Researcher: The target is a LysR family DNA-binding transcriptional regulator from the Terrabacteria group.

Target sequence: MDLLKAKIFLYAIDSGSLTKAATKFDYTPSGISHMMSAFEKDVGFPLLTRTKNGVLPTENAQKLIPIIRAECQWDERFMQTASEIRGMVSGNLNIAAYSSIATHWLPTVIREFHKDYPNISVNLLDGVWQEVENNLEEQKADIGFYSYQPMIRHHWIPLREDEMVVAVPKNHPLAQQEAVRISDIEKEPLIMPAFGSDIDVVNVLKEENIKVEYQFSTLQNYSALGMVEKEMGLLITNQLITKGRTNNLKLLPFDPPRYITLGIAVPLENRRIPAVVKFVEYAKRILME

Starting minibinder: MSSVDRLFRILSRDELEELVDRILDFMADDDDDDDDVSREVRMRFGNYNFVIYRNKYGMTIFVSDPNGKFFSLSWSRAQILVRRVLER

Co-folded model of the target and the binder:
Amino acid sequence: MDLLKAKIFLYAIDSGSLTKAATKFDYTPSGISHMMSAFEKDVGFPLLTRTKNGVLPTENAQKLIPIIRAECQWDERFMQTASEIRGMVSGNLNIAAYSSIATHWLPTVIREFHKDYPNISVNLLDGVWQEVENNLEEQKADIGFYSYQPMIRHHWIPLREDEMVVAVPKNHPLAQQEAVRISDIEKEPLIMPAFGSDIDVVNVLKEENIKVEYQFSTLQNYSALGMVEKEMGLLITNQLITKGRTNNLKLLPFDPPRYITLGIAVPLENRRIPAVVKFVEYAKRILME
Amino acid sequence: MSSVDRLFRILSRDELEELVDRILDFMADDDDDDDDVSREVRMRFGNYNFVIYRNKYGMTIFVSDPNGKFFSLSWSRAQILVRRVLER
Repeated sequence: MDLLKAKIFLYAIDSGSLTKAATKFDYTPSGISHMMSAFEKDVGFPLLTRTKNGVLPTENAQKLIPIIRAECQWDERFMQTASEIRGMVSGNLNIAAYSSIATHWLPTVIREFHKDYPNISVNLLDGVWQEVENNLEEQKADIGFYSYQPMIRHHWIPLREDEMVVAVPKNHPLAQQEAVRISDIEKEPLIMPAFGSDIDVVNVLKEENIKVEYQFSTLQNYSALGMVEKEMGLLITNQLITKGRTNNLKLLPFDPPRYITLGIAVPLENRRIPAVVKFVEYAKRILME
Repeated sequence: MSSVDRLFRILSRDELEELVDRILDFMADDDDDDDDVSREVRMRFGNYNFVIYRNKYGMTIFVSDPNGKFFSLSWSRAQILVRRVLER
């Protein structure tokens, strides 16, 4: 299989756009179309459908996409292993991570890693739990940093526990307390991170069977903290997210205390990729408690 | 049950078509804003809140109800949904 055509195809369907693929790979629009037609001829059937707003994979292409992604990942492992044998590891490392981890933990790890592996290009994709997981399952990320959940099928490496807390405005009556029970906040307006789908927050609410009534939600936890500062509601979050942003907030632990485990997910097929092995080593040494 | 199958159970045909139209609008690629800025659009069908979220790696559709139950579709799953709705 022509791996360049395969990589272009994956980029086109991931972005939904042949034009974006043309720009990314330095081809003209007609050049990209020609390459995709040639790839379809090599495979023996159409792989792309044009829509009014871009491109989609065909039904037959959808059956091949996981295989094509795996072949591209084996090529990356091959190239990294060959470069390691030559004594100079080179290649790409794509990391998906919770935004809090990407902000507060990973820059130090990446800096130290890069000193020893300057020929590995590190790309960092921050997001919420489901985005990290999607990127791992679709092999868009080589490793992931998020919270432990029972459905994880990847090799799991715990790093630290982090405490769940409630952020309240400093003038809120609850700010006088040393801790909070879920019952104390169920009547309060809640700001829901990740559009109501933050798994760590949802797990807290589900355990107490709390009815969620919210008017405000945002993807980014920093935006959610700003809403608390403006007295728009309370936020269930974890301590790492709040780091550096506590001036107009009071953080209240739960009674009893609640924790999440933050760690590294390594897809089983990626465990022996040289960049992955080495980066995990640095992350464990720097971040593990 | 797949997240696509769940959507066919909870949405009417008209709602599925509207959702697909919004997904296709986010597939547009003839703008100049192709930096890695994320985009979102929100919609509501009955008791369910939908957020179509896009970044440079694709889309995720988040679906939640007022009781905090949720599921999502990856971009790969969303593409399957679009095809099934358009080809029906």

Modeller: All structures and binding changes here are computed predictions for each variant, not measurements.

Researcher: In the first round, does the D25E+V51M+S76P variant still hold onto the target as well as before?

Modeller: No, it is predicted to hold on far less well, with no reliable placement on the target. In the parent sequence, binder V51 rests against target F195, binder S76 hydrogen-bonds to target E138, and binder D25 has no lasting partner. Proline removes the serine hydroxyl and methionine might crowd F195, but their effects can't be separated. The starting design remains the parent sequence.

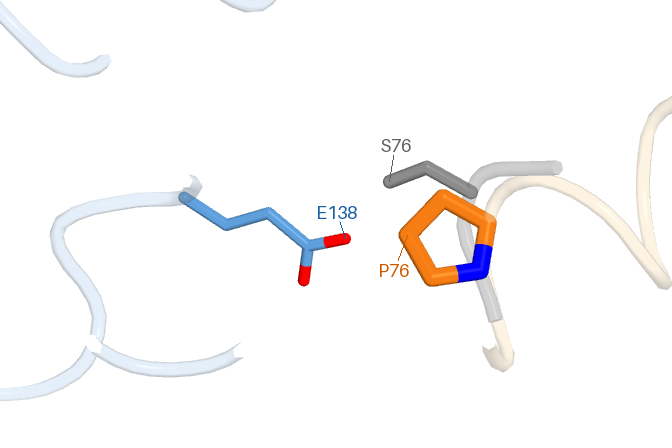
Binder mutation S76P beside target E138, with the old side chain gray, the new one orange and target residues blue. Here and below, any dashes link polar atoms that lie close in one sampled model; a bond that most other predictions lack is treated as absent in the text.

Researcher: What happens to binding when the binder carries F70M+S76N?

Modeller: Binding probably deteriorates, and the complex becomes uncertain. Binder F70, on the fourth strand, lies against target S197 and V202, where flexible methionine may be a poor substitute for a flat ring. Asparagine at binder position 76 could also upset the hydrogen bond to target E138. Neither is kept.

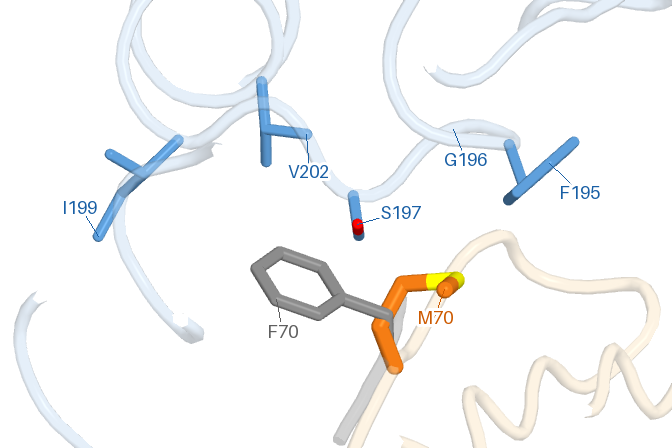
Binder mutation F70M with target F195, G196, S197, I199 and V202.

Researcher: Gain, loss or no change from E40Q+Y57F?

Modeller: Essentially no change is predicted. Binder Q40 leans on target F195 as the glutamate does, so the charge seems dispensable. In a binder loop, F57 keeps the tyrosine's contact with target L125 and adds D126, G127, E131 and N135, while binder F62 loses touch with target F195. The parent sequence stays.

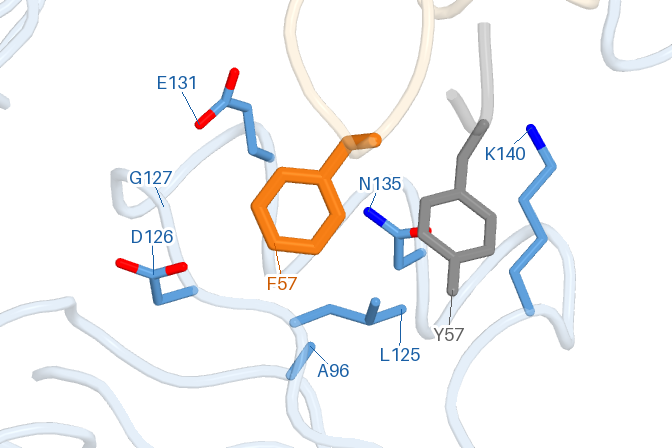
Binder mutation Y57F with target L125, D126, G127, E131 and N135.

Researcher: Does the binder bind the target better with L24M+M27Q+Q79L?

Modeller: No, it is predicted to be far worse, with no dependable arrangement, so these are dropped. On the binder's second helix, L24 meets target T51 and K52, and M27 meets target L56. On its third, Q79 sits against target L56 and P57 and hydrogen-bonds to the backbone of I13. Leucine cannot make that bond, which is one possible cause among the three changes.

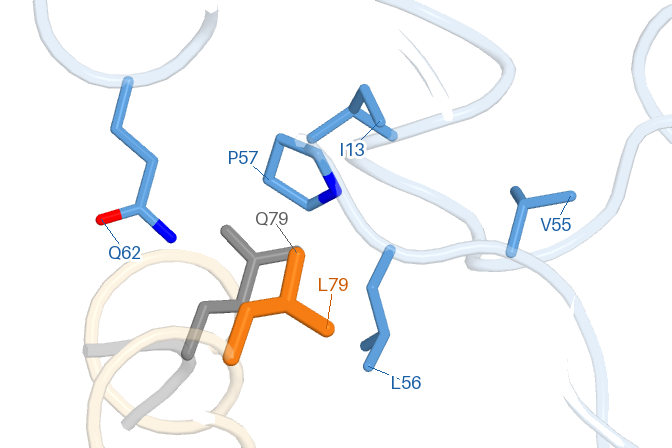
Binder mutation Q79L with target I13, V55, L56, P57 and Q62.

Researcher: Does the E40D+R54K variant hold on as well as the parent sequence?

Modeller: Yes, about as well in the prediction. The shorter binder D40 only grazes target F195. Binder K54, on the second strand, gives up the arginine's hydrogen bond to the backbone of target S15 and still puts a positive charge near target K20. Neither weakened contact appears essential, but the pair isn't carried forward.

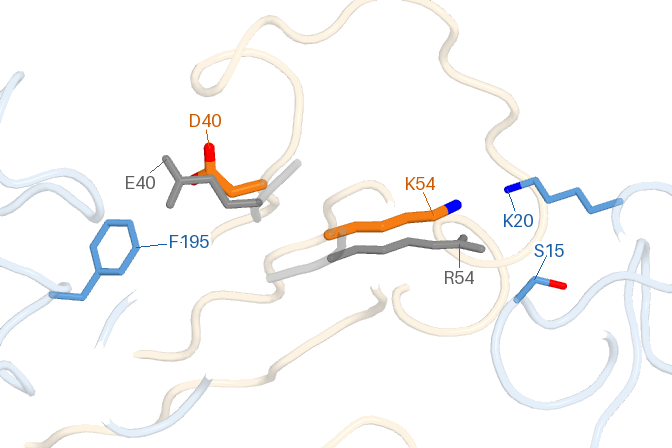
Binder mutations R54K and E40D with target S15, K20 and F195.

Researcher: What happens to binding with I80E alone?

Modeller: Binding probably deteriorates sharply, and the binder has no trustworthy position. Its I80, in the third helix, nestles against target Q62. Glutamate replaces that hydrophobic surface with a charge, on a helix that already brings binder E87 close to target E59. Lost packing or added repulsion could be responsible. Isoleucine stays.

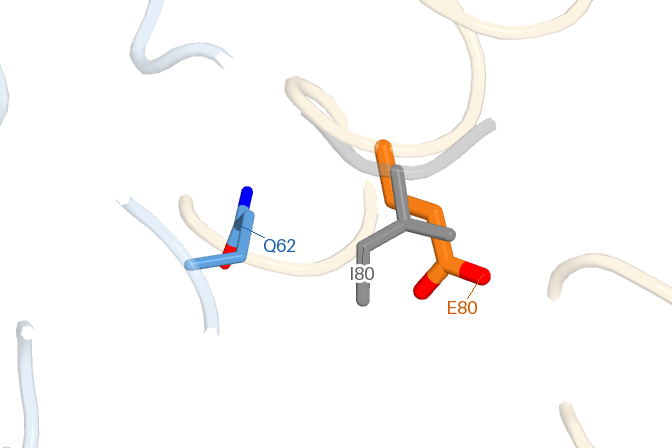
Binder mutation I80E beside target Q62.

Researcher: Gain, loss or no change from Y53L+Y57I?

Modeller: A large predicted loss, leaving the complex unresolved. Binder Y53 reaches from the second strand to target F195 and L219, and binder Y57 touches target L125. Leucine may be too short to span the first pair, though the branched isoleucine could also disturb its loop. The parent sequence is unchanged.

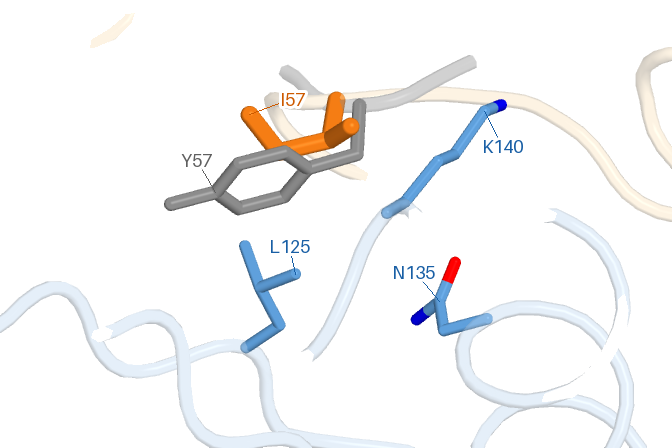
Binder mutation Y57I with target L125, N135 and K140.

Researcher: Does the binder bind better with Y57Q+P66S?

Modeller: Yes, it is predicted to bind better. Binder Q57 retains the contact with target L125 and adds a hydrogen bond to D126, so this position doesn't require a ring. In another loop, binder S66 brushes target V212 and E213, where proline only brushes V212. The new polar bond or a freer loop might explain the gain. Both mutations enter the parent sequence.

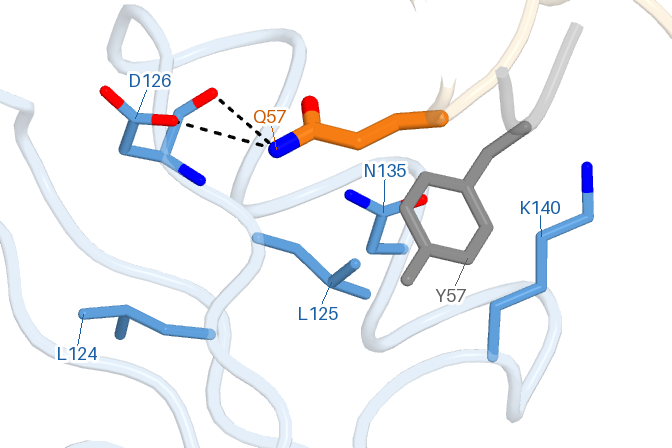
Binder mutation Y57Q with target L124, L125, D126, N135 and K140.

Researcher: With M27R+N47D+S72V, does the binder still hold on as well?

Modeller: Yes, and even better, according to the prediction. Binder M27 by now only skims the target, whereas R27 hydrogen-bonds to the backbone of target S15. On the fourth strand, binder V72 keeps the serine's contact with target Q130 and adds a backbone hydrogen bond to N134, perhaps because valine favors a strand shape. Binder position 47 has no regular partner either way.

Elsewhere, binder T60 gains packing and a hydrogen bond with target E131, and binder S66 bonds backbone to backbone with target V212. Binder E40 and F62 lose their contacts with target F195 and V128, respectively. No single mutation can take the credit, and all three join the parent sequence.

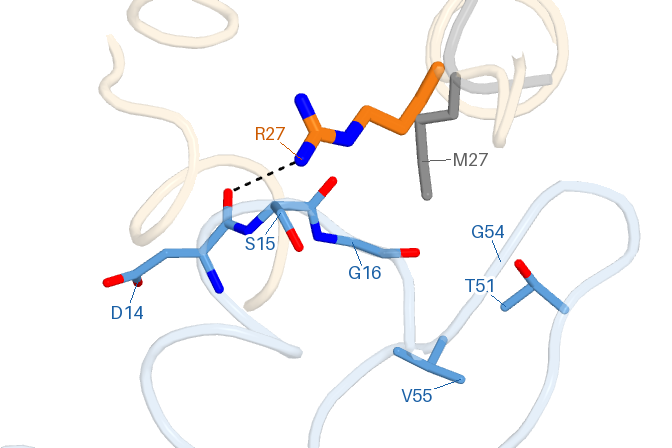
Binder mutation M27R with target D14, S15, G16, T51, G54 and V55.

Researcher: What happens to binding when the binder carries I61V+R77Q?

Modeller: Binding probably improves, although the contacts don't explain why. Binder position 61, on the third strand, stays clear of the target with either residue. In the third helix, binder R77 only grazes target E138, and Q77 is similarly marginal beside N134 and E138. This variant becomes the parent sequence.

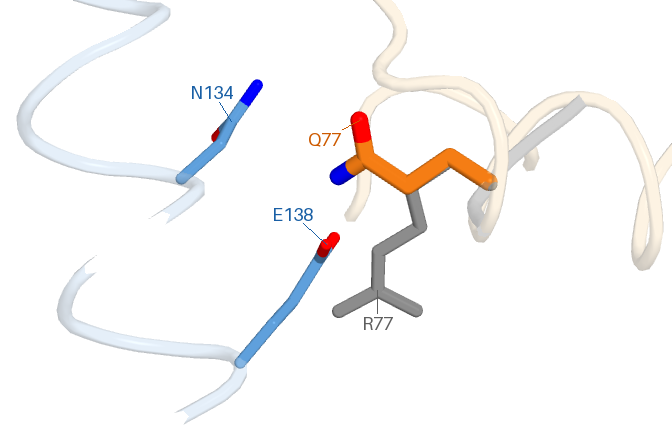
Binder mutation R77Q with target N134 and E138.

Researcher: Gain, loss or no change from D25Y+F70L?

Modeller: A large loss is predicted, with no convincing complex. Binder D25 hardly reaches target N53, while binder F70 covers target S197, I199 and V202. Leucine is hydrophobic but lacks the broad aromatic face, so poorer coverage is plausible. The bulky tyrosine could also contribute. Both are set aside.

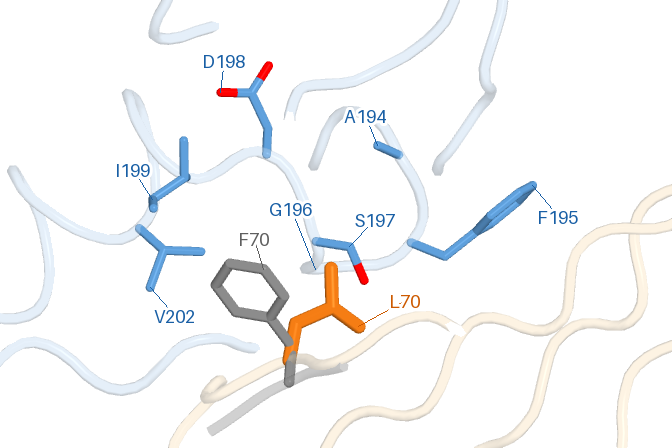
Binder mutation F70L, overlaid on the parent sequence's pose, with target F195, S197, I199 and V202.

Researcher: Does the binder bind better with Y53L+F70E+I80T?

Modeller: No, far worse by prediction, and its placement is unreliable. Binder Y53 loses the ring that meets target F195 and L219, and binder E70 would bring a charge to hydrophobic target I199 and V202. Binder I80 now makes only glancing contact with target Q62, so the aromatic replacements are the likelier causes, though neither is isolated. The parent sequence stands.

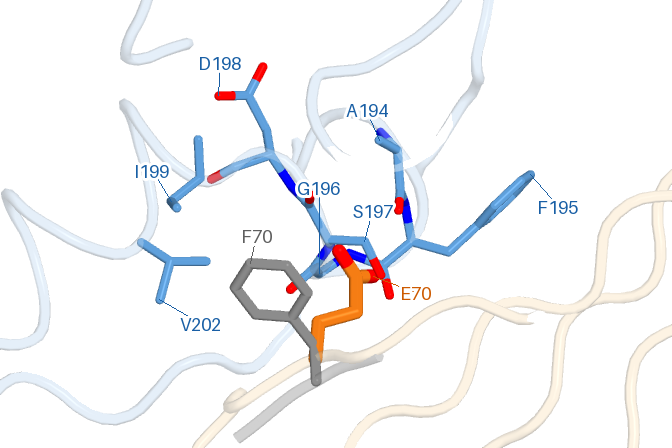
Binder mutation F70E, overlaid on the parent sequence's pose, with target F195, S197, I199 and V202.

Researcher: Does the V51Y variant still hold onto the target as well as before?

Modeller: No, it is expected to hold on less well. Binder Y51 still meets target F195, but neighboring binder Y53 no longer does. The hydrogen bonds from binder N67 to target K211 and from binder V72's backbone to target N134 also disappear. The larger side chain seems to crowd the site and shift the sheet. Valine is retained.

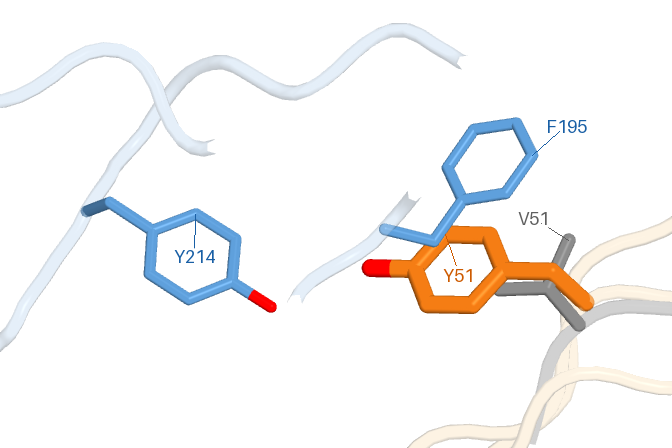
Binder mutation V51Y with target F195 and Y214.

Researcher: What happens to binding with L73V?

Modeller: Binding probably stays level. Binder L73, on the fourth strand, scarcely touches target N134, and the shorter valine makes no consistent contact. Binder V72's backbone bond to N134 also goes, at no evident cost. This position looks peripheral, and the parent sequence keeps leucine.

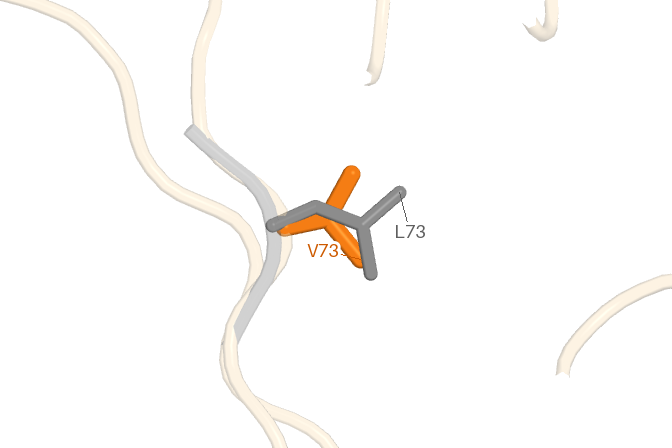
Binder mutation L73V, with no target residue near enough to be drawn.

Researcher: Gain, loss or no change from T60R?

Modeller: A predicted gain. On the third strand, binder T60 touches and hydrogen-bonds to target E131, and arginine turns that pairing into a salt bridge. Binder F62 also settles against E131, and binder R42 gains a hydrogen bond to the backbone of target S217, although binder Q57 loses its bond to target D126. The complementary charge is the likely reason for the gain, and T60R goes into the parent sequence.

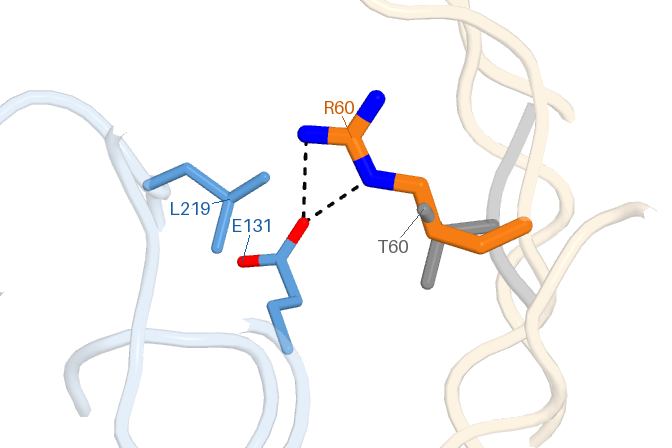
Binder mutation T60R with target E131 and L219.

Researcher: Does the binder bind better with F26V+R42H+S64P?

Modeller: No, it is predicted to be worse. On the first strand, binder H42 still touches target F195 but lacks the arginine's bond to the S217 backbone. Binder S64 hydrogen-bonds to the backbone of target F195 and lies against G196, whereas proline only skims F195 and may distort the third strand. Binder position 26 stays away from the target.

Binder Y53 also loses target F195, and binder S66 and N67 lose their bonds to target V212 and K211. The disruption appears to spread across the sheet, and none of these mutations is kept.

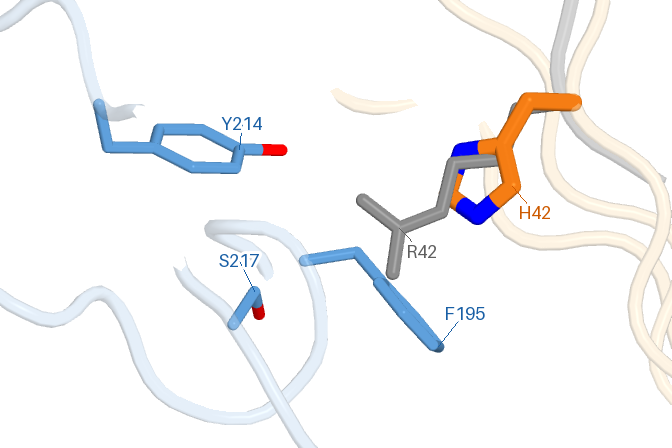
Binder mutation R42H with target F195, Y214 and S217.

Researcher: Does the F62N+R83S variant hold on as well as before?

Modeller: No, far less well in the prediction. Binder F62, on the third strand, fits against target E131, F195 and L219, and asparagine trades that packing for hydrogen bonds to S197 and the A194 backbone. In the third helix, binder R83 bonds to target T49 and the P57 backbone while lying along E59 and Q62. Serine only brushes T58 and E59.

Binder Y53 and Q57 gain bonds to target E131 and N135, while binder R42 and Q79 lose theirs to target S217 and Q62. The new polar contacts apparently can't replace the two large side chains, so the parent sequence stays.

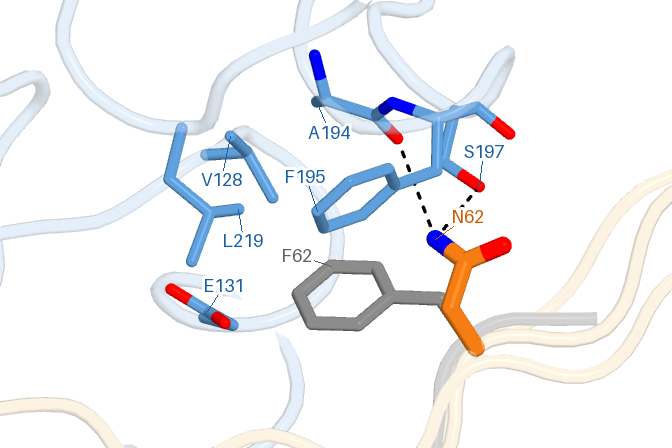
Binder mutation F62N with target E131, A194, F195, S197 and L219.

Researcher: Which design is best overall?

Modeller: The one carrying M27R+N47D+Y57Q+T60R+I61V+P66S+S72V+R77Q. It is predicted to bind far better than the start, with a confidently modelled interface.

Final sequence: MSSVDRLFRILSRDELEELVDRILDFRADDDDDDDDVSREVRMRFGDYNFVIYRNKQGMRVFVSDSNGKFFVLSWSQAQILVRRVLER

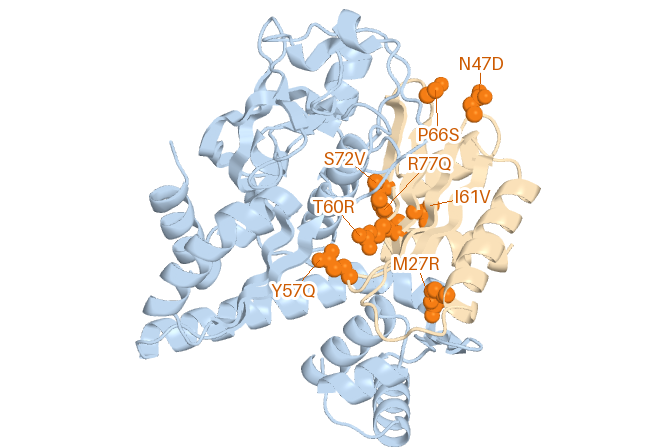
The whole final complex, with the target pale blue, the binder pale orange and side chains that differ from the start as orange spheres.

Researcher: What does this target want from a binder?

Modeller: The predictions favor a sheet fitted around target F195, with compact binder V51, aromatic Y53 and F62, and R42 and S64 bonding to nearby target backbone. They favor an aromatic binder F70 over target I199 and V202, and a positive R60 opposite target E131. Binder Q57, S66 and N67 add hydrogen bonds from the loops.

In the binder's third helix, W75 and Q79 pair packing with bonds to the target I13 backbone, small polar S76 bonds to target K140 in the final model, and long R83 reaches target T49 and P57. Binder positions 40 and 73 tolerate the conservative changes tried.

The clearest things to avoid are a bulky ring at binder position 51 and a negative charge at 80. From combined mutations only, the predictions also caution against removing the rings at 53, 62 and 70, replacing Q79 or R83 with side chains unable to make their bonds, and putting proline at 64 or 76.